User: The target is a phosphoribosyltransferase from Streptomyces.

Target sequence: MTGRVFSGSGPFLMSEPALEASLDALASAVTSQGSVDLIVGIAGGGVWPAAGLAARLGAPVFRVTARHNPSDALRTQATGQVSVHLDAPLADRLGGRILLVDDICGTGATFTAVARALTPRLERGCAMETLAVCTNTGSGQRPNWSAHAVDDWVVFPWEQPPVGIRLVPLPAPEVTST

Starting minibinder: MTEKDRFVLKQFVRASQNNPKFRKLYIEFLKKNGVDVNPDSVSEEELQEIYEKTPDSMYDFFDFWVNNPLKF

Advisor: All structures and binding effects here are computed estimates that only experiments could confirm.

User: The first trial changes Phe72 to Gly, at the end of the binder. What happens?

Advisor: Predicted affinity is essentially unchanged. Phe72 rests against target Gly58, while glycine makes no steady contact, so this ring seems dispensable. Elsewhere, binder Phe7 gains contacts as Lys4, Met58 and Phe62 lose some. The starting sequence remains the working design.

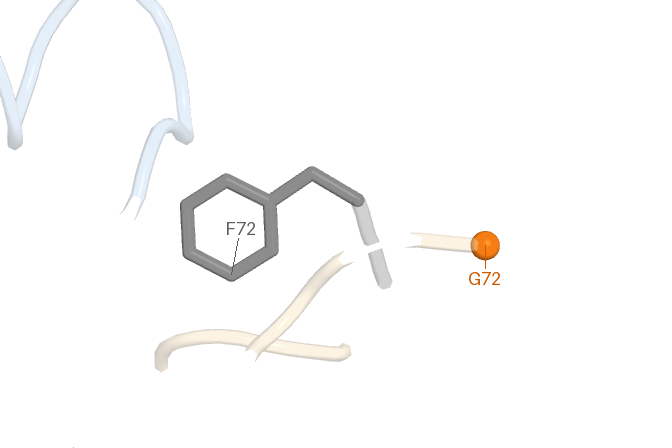
Phe72 to Gly, with the old binder laid onto the new pose and no target residue near enough to draw; close-ups show old side chains in gray, new ones in orange and target residues in blue. The close-ups each come from a single predicted structure, whose polar contacts are dashed; the text follows the consensus of the predictions, so the two can differ.

User: What about Arg14 to Asp, in the binder's first helix?

Advisor: The calculation strongly disfavors it, and it is dropped. Arg14 forms a salt bridge with target Glu20, whereas the variant has no reliable pose. Aspartate would put a negative charge near that glutamate, so repulsion is a plausible cause.

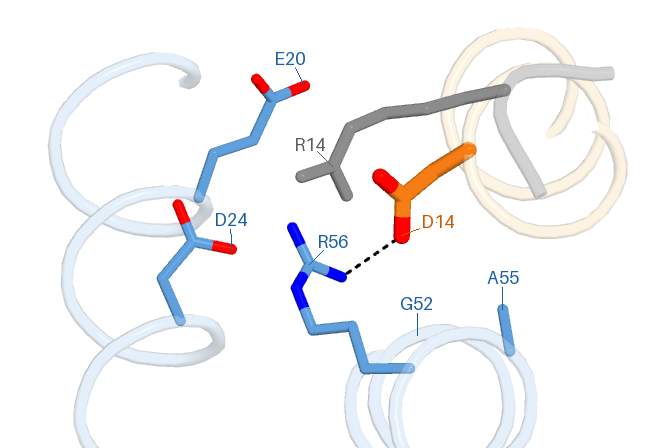
Arg14 to Asp, with target Glu20, Asp24 and Arg56.

User: And Lys4 to Gln, Gln11 to Phe and Phe62 to Leu together?

Advisor: Predicted affinity is much lower, so none is kept. Originally, Lys4 lies against target Trp48 and Trp158, Gln11 hydrogen-bonds to target Glu20 and Arg56, and Phe62 covers target Ala51, Ala54 and Val61. Phenylalanine cannot make those hydrogen bonds, and leucine offers less surface than a ring. With the variant's placement uncertain, no single edit can be blamed.

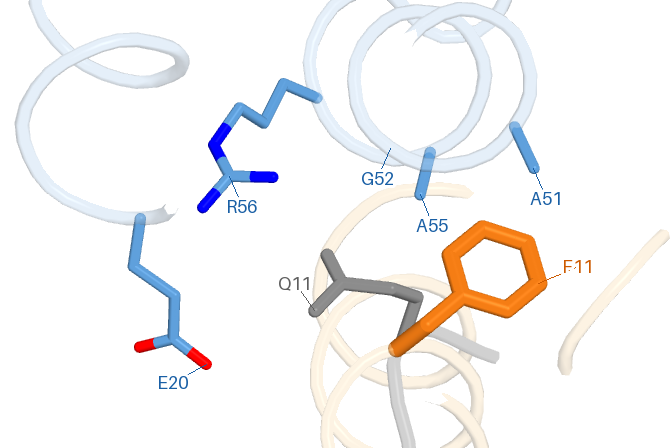
Gln11 to Phe, with target Glu20, Gly52 and Arg56.

User: How does Ala15 to Trp fare, in the first helix?

Advisor: It is disfavored by the calculation and set aside. The methyl group of Ala15 meets target Ala55, where there may be too little room for tryptophan. That is an inference, since the variant's pose is unreliable.

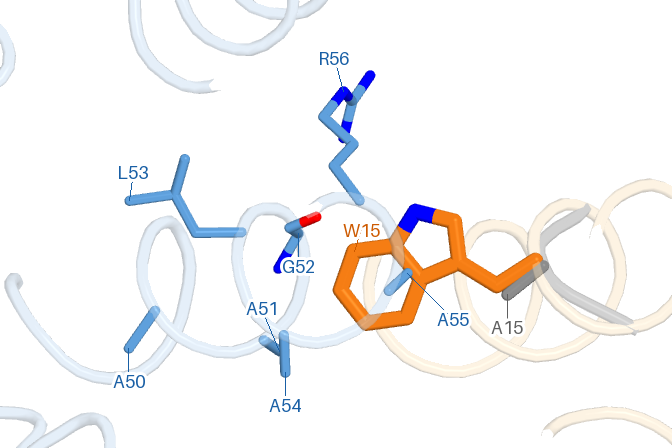
Ala15 to Trp, laid onto the earlier design's pose, with target Ala51, Gly52 and Ala55.

User: What comes of Val8 to Ile, Arg14 to Lys and Gln48 to Glu?

Advisor: Predicted affinity holds about level, and the working design stands. Ile8 keeps valine's contact with target Trp48 but loses target Ala51. Lys14 preserves the salt bridge to target Glu20, though it sits near the like charge of target Arg56. Binder residue 48, in the third helix, has no steady contact in either form.

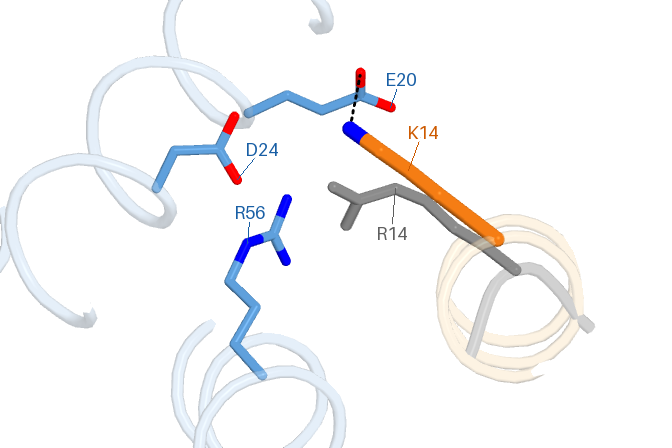
Arg14 to Lys, with target Glu20, Asp24 and Arg56.

User: Next come Arg14 to Leu, Trp65 to Pro and Phe72 to Met.

Advisor: This set is heavily disfavored by the calculation and is discarded. No dependable pose emerges. The edits remove the charge that pairs with target Glu20, the ring beside target Gly58, and the tryptophan spanning target Ala54, Gly58, Ala59 and Pro60. Proline could also disrupt the binder's fourth helix, though the trial does not isolate that effect.

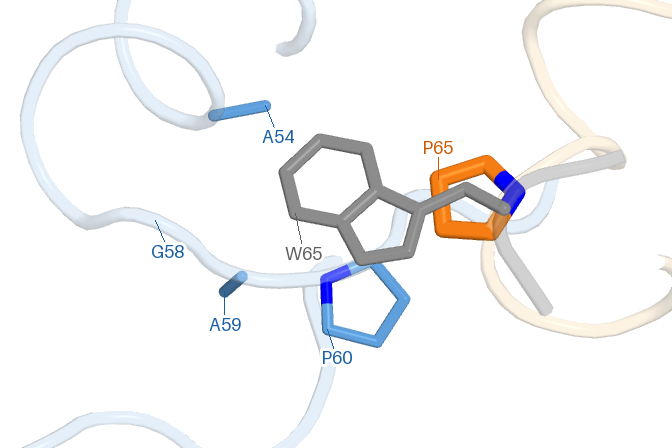
Trp65 to Pro, with target Ala54, Gly58, Ala59 and Pro60.

User: What about Glu3 to Gln, Ala15 to Ile and Tyr59 to Asn?

Advisor: Predicted affinity is lower, and the edits are left behind. In the working design, Glu3 touches target Trp158, while Tyr59, in the fourth helix, meets target Arg63 and Ala88 and hydrogen-bonds to the backbone of target Asp87. Asparagine may fall short of these partners, and isoleucine may crowd target Ala55, but the variant's position is too uncertain to tell.

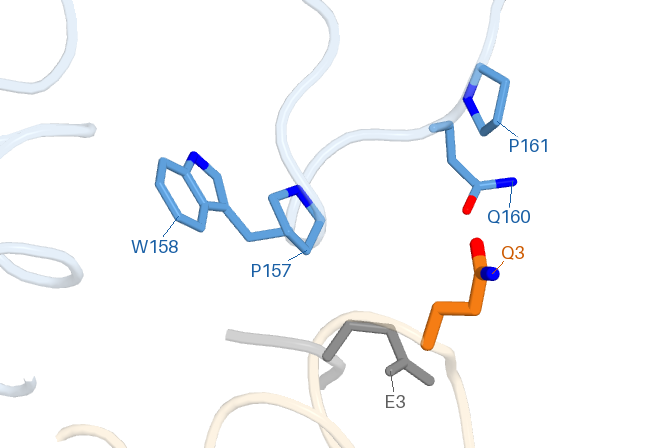
Glu3 to Gln, with target Pro157 and Trp158.

User: And Pro39 to Leu, Asn67 to Asp and Phe72 to Tyr?

Advisor: Predicted affinity is higher, and all three enter the working design. Loop residue 39 and fourth-helix residue 67 have no steady target contact before or after, and Tyr72 meets target Gly58 as phenylalanine does. Binder Phe7 gains target Glu16, Glu20 and Leu23, while binder Met58 leaves target Trp48. Those changes also appear in the neutral first trial, so the contacts do not explain the gain.

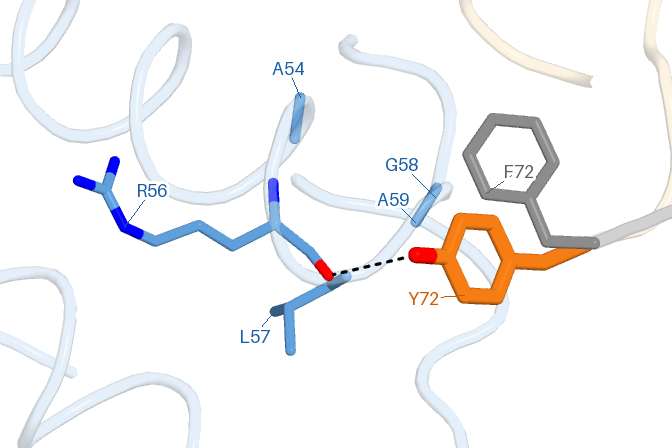
Phe72 to Tyr, with target Arg56, Leu57 and Gly58.

User: What happens with Tyr59 to Glu, Asp63 to Ile and Trp65 to Gln, all in the fourth helix?

Advisor: Predicted affinity is far lower, so the working design stays. There, Tyr59 contacts target Val47 and Arg63, Trp65 covers target Ala54 and Gly58 through Pro60, and Asp63 has no steady partner. Replacing both rings with polar groups may strip away useful nonpolar packing, though the variant yields no trustworthy pose.

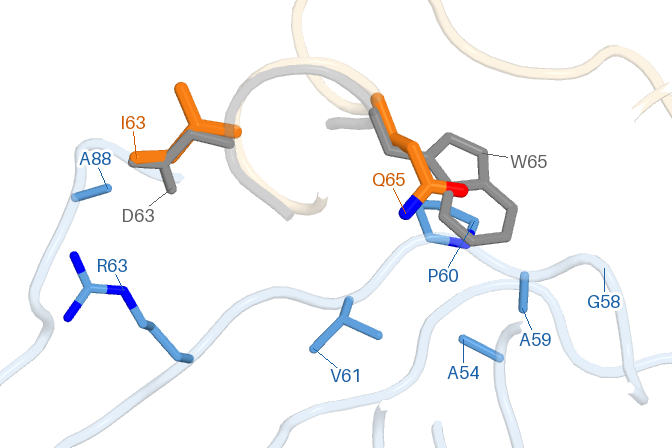
Trp65 to Gln and Asp63 to Ile, laid onto the earlier design's pose, with target Gly58, Pro60 and Arg63.

User: How about Pro55 to Lys, in the loop before the fourth helix?

Advisor: The calculation strongly favors it, and it joins the working design. Neither side chain steadily touches the target, yet the pose shifts. Binder Glu3 now hydrogen-bonds to the backbone of target Glu16, and binder Arg6 reaches that residue as Phe7 leaves it. Binder Val8 and Phe12 lose target Ala51.

The effect appears indirect: removing proline's backbone constraint may let the fourth helix settle differently. In this pose, binder Phe62 lies against target Val47, Trp48 and Ala51, and binder Asp63 and Asp67 form salt bridges with target Arg63.

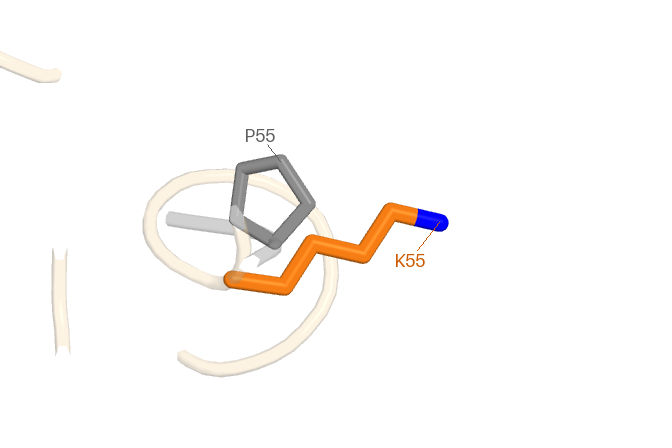
Pro55 to Lys, with the old binder laid onto the new pose and no target residue near enough to draw.

User: What does Leu70 to Val do, in the binder's tail?

Advisor: Predicted affinity hardly moves, and leucine stays. Leu70 nestles against target Pro89, Leu90 and Ala91, while the shorter valine only grazes Ala91. That loop contact apparently contributes little.

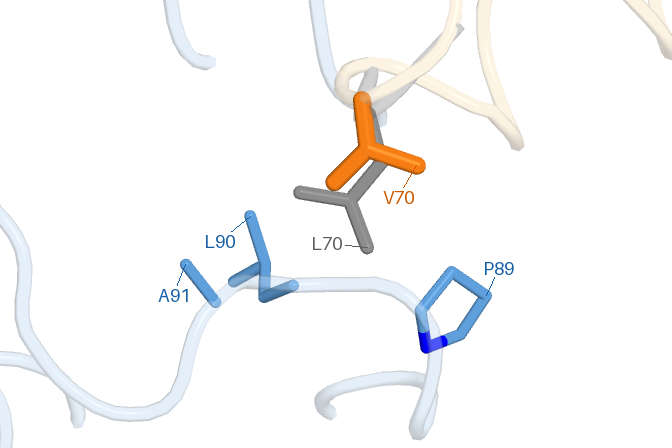
Leu70 to Val, with target Pro89, Leu90 and Ala91.

User: And Phe7 to Leu, in the first helix?

Advisor: Predicted affinity is much lower, so Phe7 is retained. Its ring fits among target Leu19, Glu20, Leu23 and Trp48. Leucine keeps only Leu19 of these, touching target Glu16 and Trp158 instead. The pose shifts, binder Gln11 loses its hydrogen bond to target Glu20, and binder Leu70 leaves target Ala91. The broad ring probably fills this hydrophobic site better and helps position the helix.

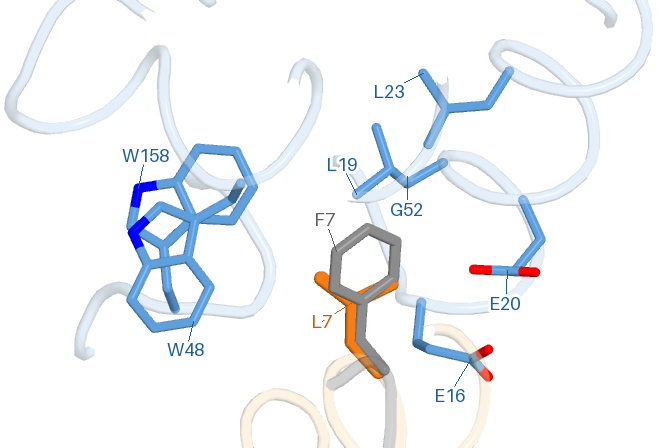
Phe7 to Leu, with target Leu19, Leu23, Trp48 and Trp158.

User: What about Lys4 to Glu, Phe7 to Trp and Trp65 to Glu?

Advisor: Together they are strongly disfavored by the calculation, and none carries forward. Glutamates replace Lys4, beside target Trp48 and Trp158, and Trp65, now against target Ala51 and Val61. Acidic groups may suit these nonpolar surfaces poorly, and tryptophan may overfill Phe7's site. Without a credible pose, these remain possibilities.

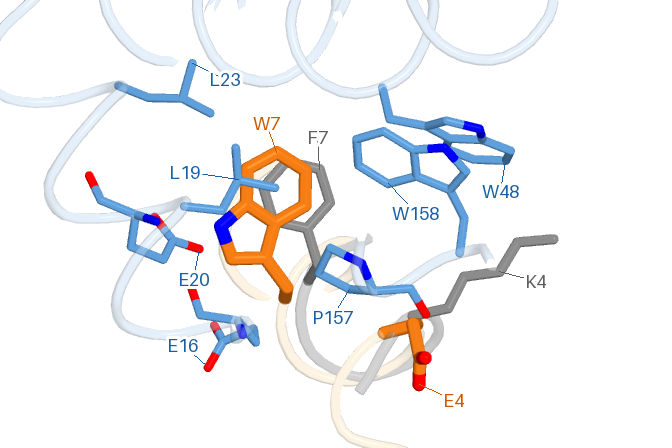
Phe7 to Trp and Lys4 to Glu, laid onto the earlier design's pose, with target Leu19, Trp48 and Trp158.

User: How do Gln11 to Met, Tyr59 to Arg and Phe62 to His fare?

Advisor: Predicted affinity is sharply lower, and the working design is unchanged. Methionine cannot reproduce Gln11's hydrogen bonds to target Glu20 and Arg56. Tyr59 and Phe62 both lean on target Trp48, and their replacements are more polar. Any of these could matter, as the variant cannot be placed reliably.

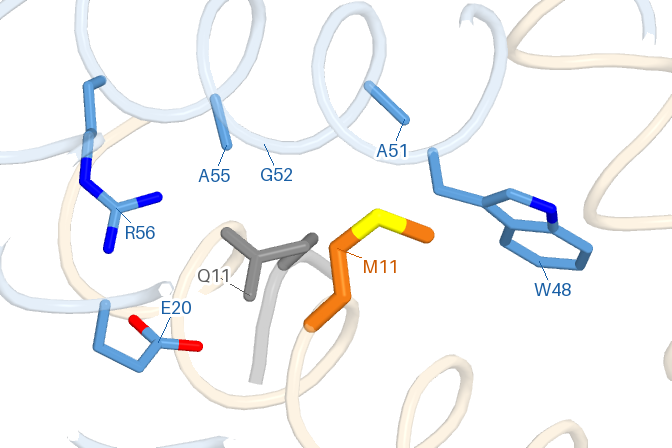
Gln11 to Met, with target Glu20, Gly52 and Arg56.

User: And Phe7 to Leu combined with Tyr59 to Trp and Val66 to Leu?

Advisor: The calculation disfavors the combination, though less than Leu7 alone, and it is not adopted. Leu7 keeps target Leu19 and Trp48 but loses Glu20 and Leu23. Trp59 still meets target Trp48. Leu66, like valine, contacts target Val47, Val61 and Arg63, with a backbone-to-backbone hydrogen bond to Arg63. Binder Val8 and Phe62 lose target Trp48, and binder Gln11 loses its bond to target Arg56. Leu7 is a likely contributor, given its earlier result.

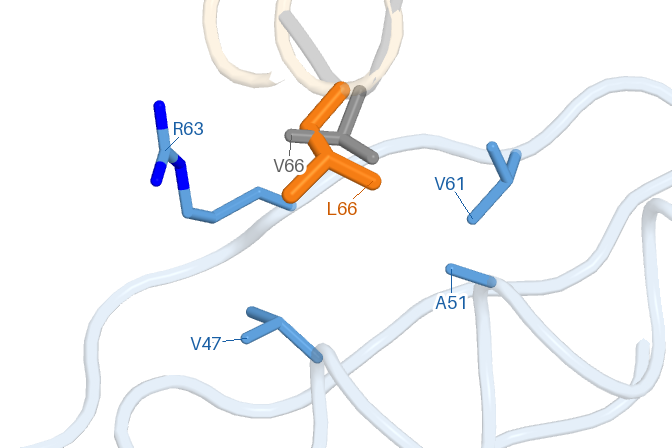
Val66 to Leu, with target Val47, Val61 and Arg63.

User: What happens with Arg14 to Met?

Advisor: Predicted affinity is about the same, and arginine stays. Methionine keeps the contacts with target Ala55 and Arg56, giving up both the salt bridge to target Glu20 and the like charge near Arg56. These effects may offset each other, and the salt bridge appears dispensable in this pose.

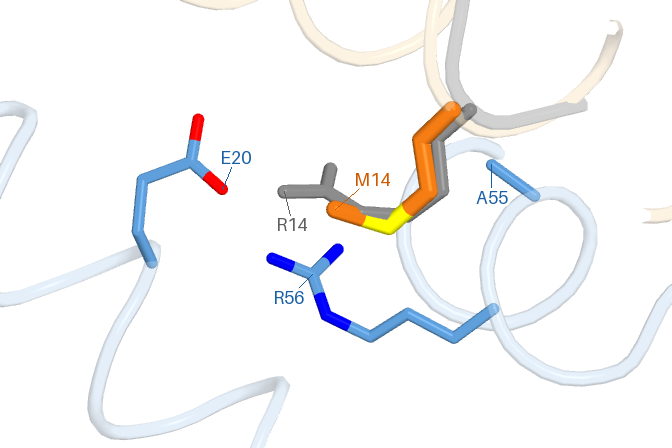
Arg14 to Met, with target Glu20, Ala55 and Arg56.

User: Which design is best overall?

Advisor: The one carrying Pro39 to Leu, Pro55 to Lys, Asn67 to Asp and Phe72 to Tyr. Its predicted affinity is much higher than the starting design's, and its interface is confidently modelled.

Final sequence: MTEKDRFVLKQFVRASQNNPKFRKLYIEFLKKNGVDVNLDSVSEEELQEIYEKTKDSMYDFFDFWVDNPLKY

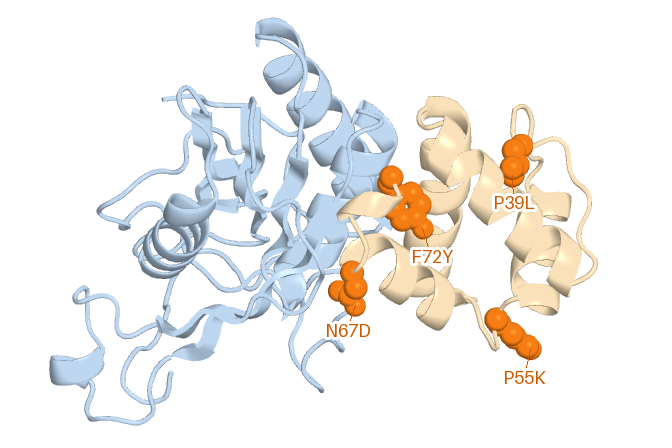
The final complex, with the target in pale blue, the binder in pale orange and side chains that differ from the start as orange spheres.

User: What does this target want from a binder?

Advisor: The predictions favor an interface carried by the binder's first and fourth helices. In the first, they favor phenylalanine at position 7 against target Leu19, Leu23 and Trp48, and a small residue at 15 facing target Ala55. Position 14 accepts a long side chain, positive or neutral. Gln11 bridges target Glu20 and Arg56, and Lys4 lies along target Trp48 and Trp158, although neither is tested alone.

In the fourth helix, the favored design has aromatics at 59, 62 and 65 and valine at 66, covering target Val47, Trp48, Ala51 and Val61, with aspartates at 63 and 67 facing target Arg63. Support for these comes from modelled contacts and combined edits. Just before that helix, lysine is strongly favored over proline at 55, while tail positions 70 and 72 appear tolerant.

The predictions argue against leucine at 7, aspartate at 14, bulk at 15 and, less certainly, polar or proline replacements for the fourth helix's aromatic residues.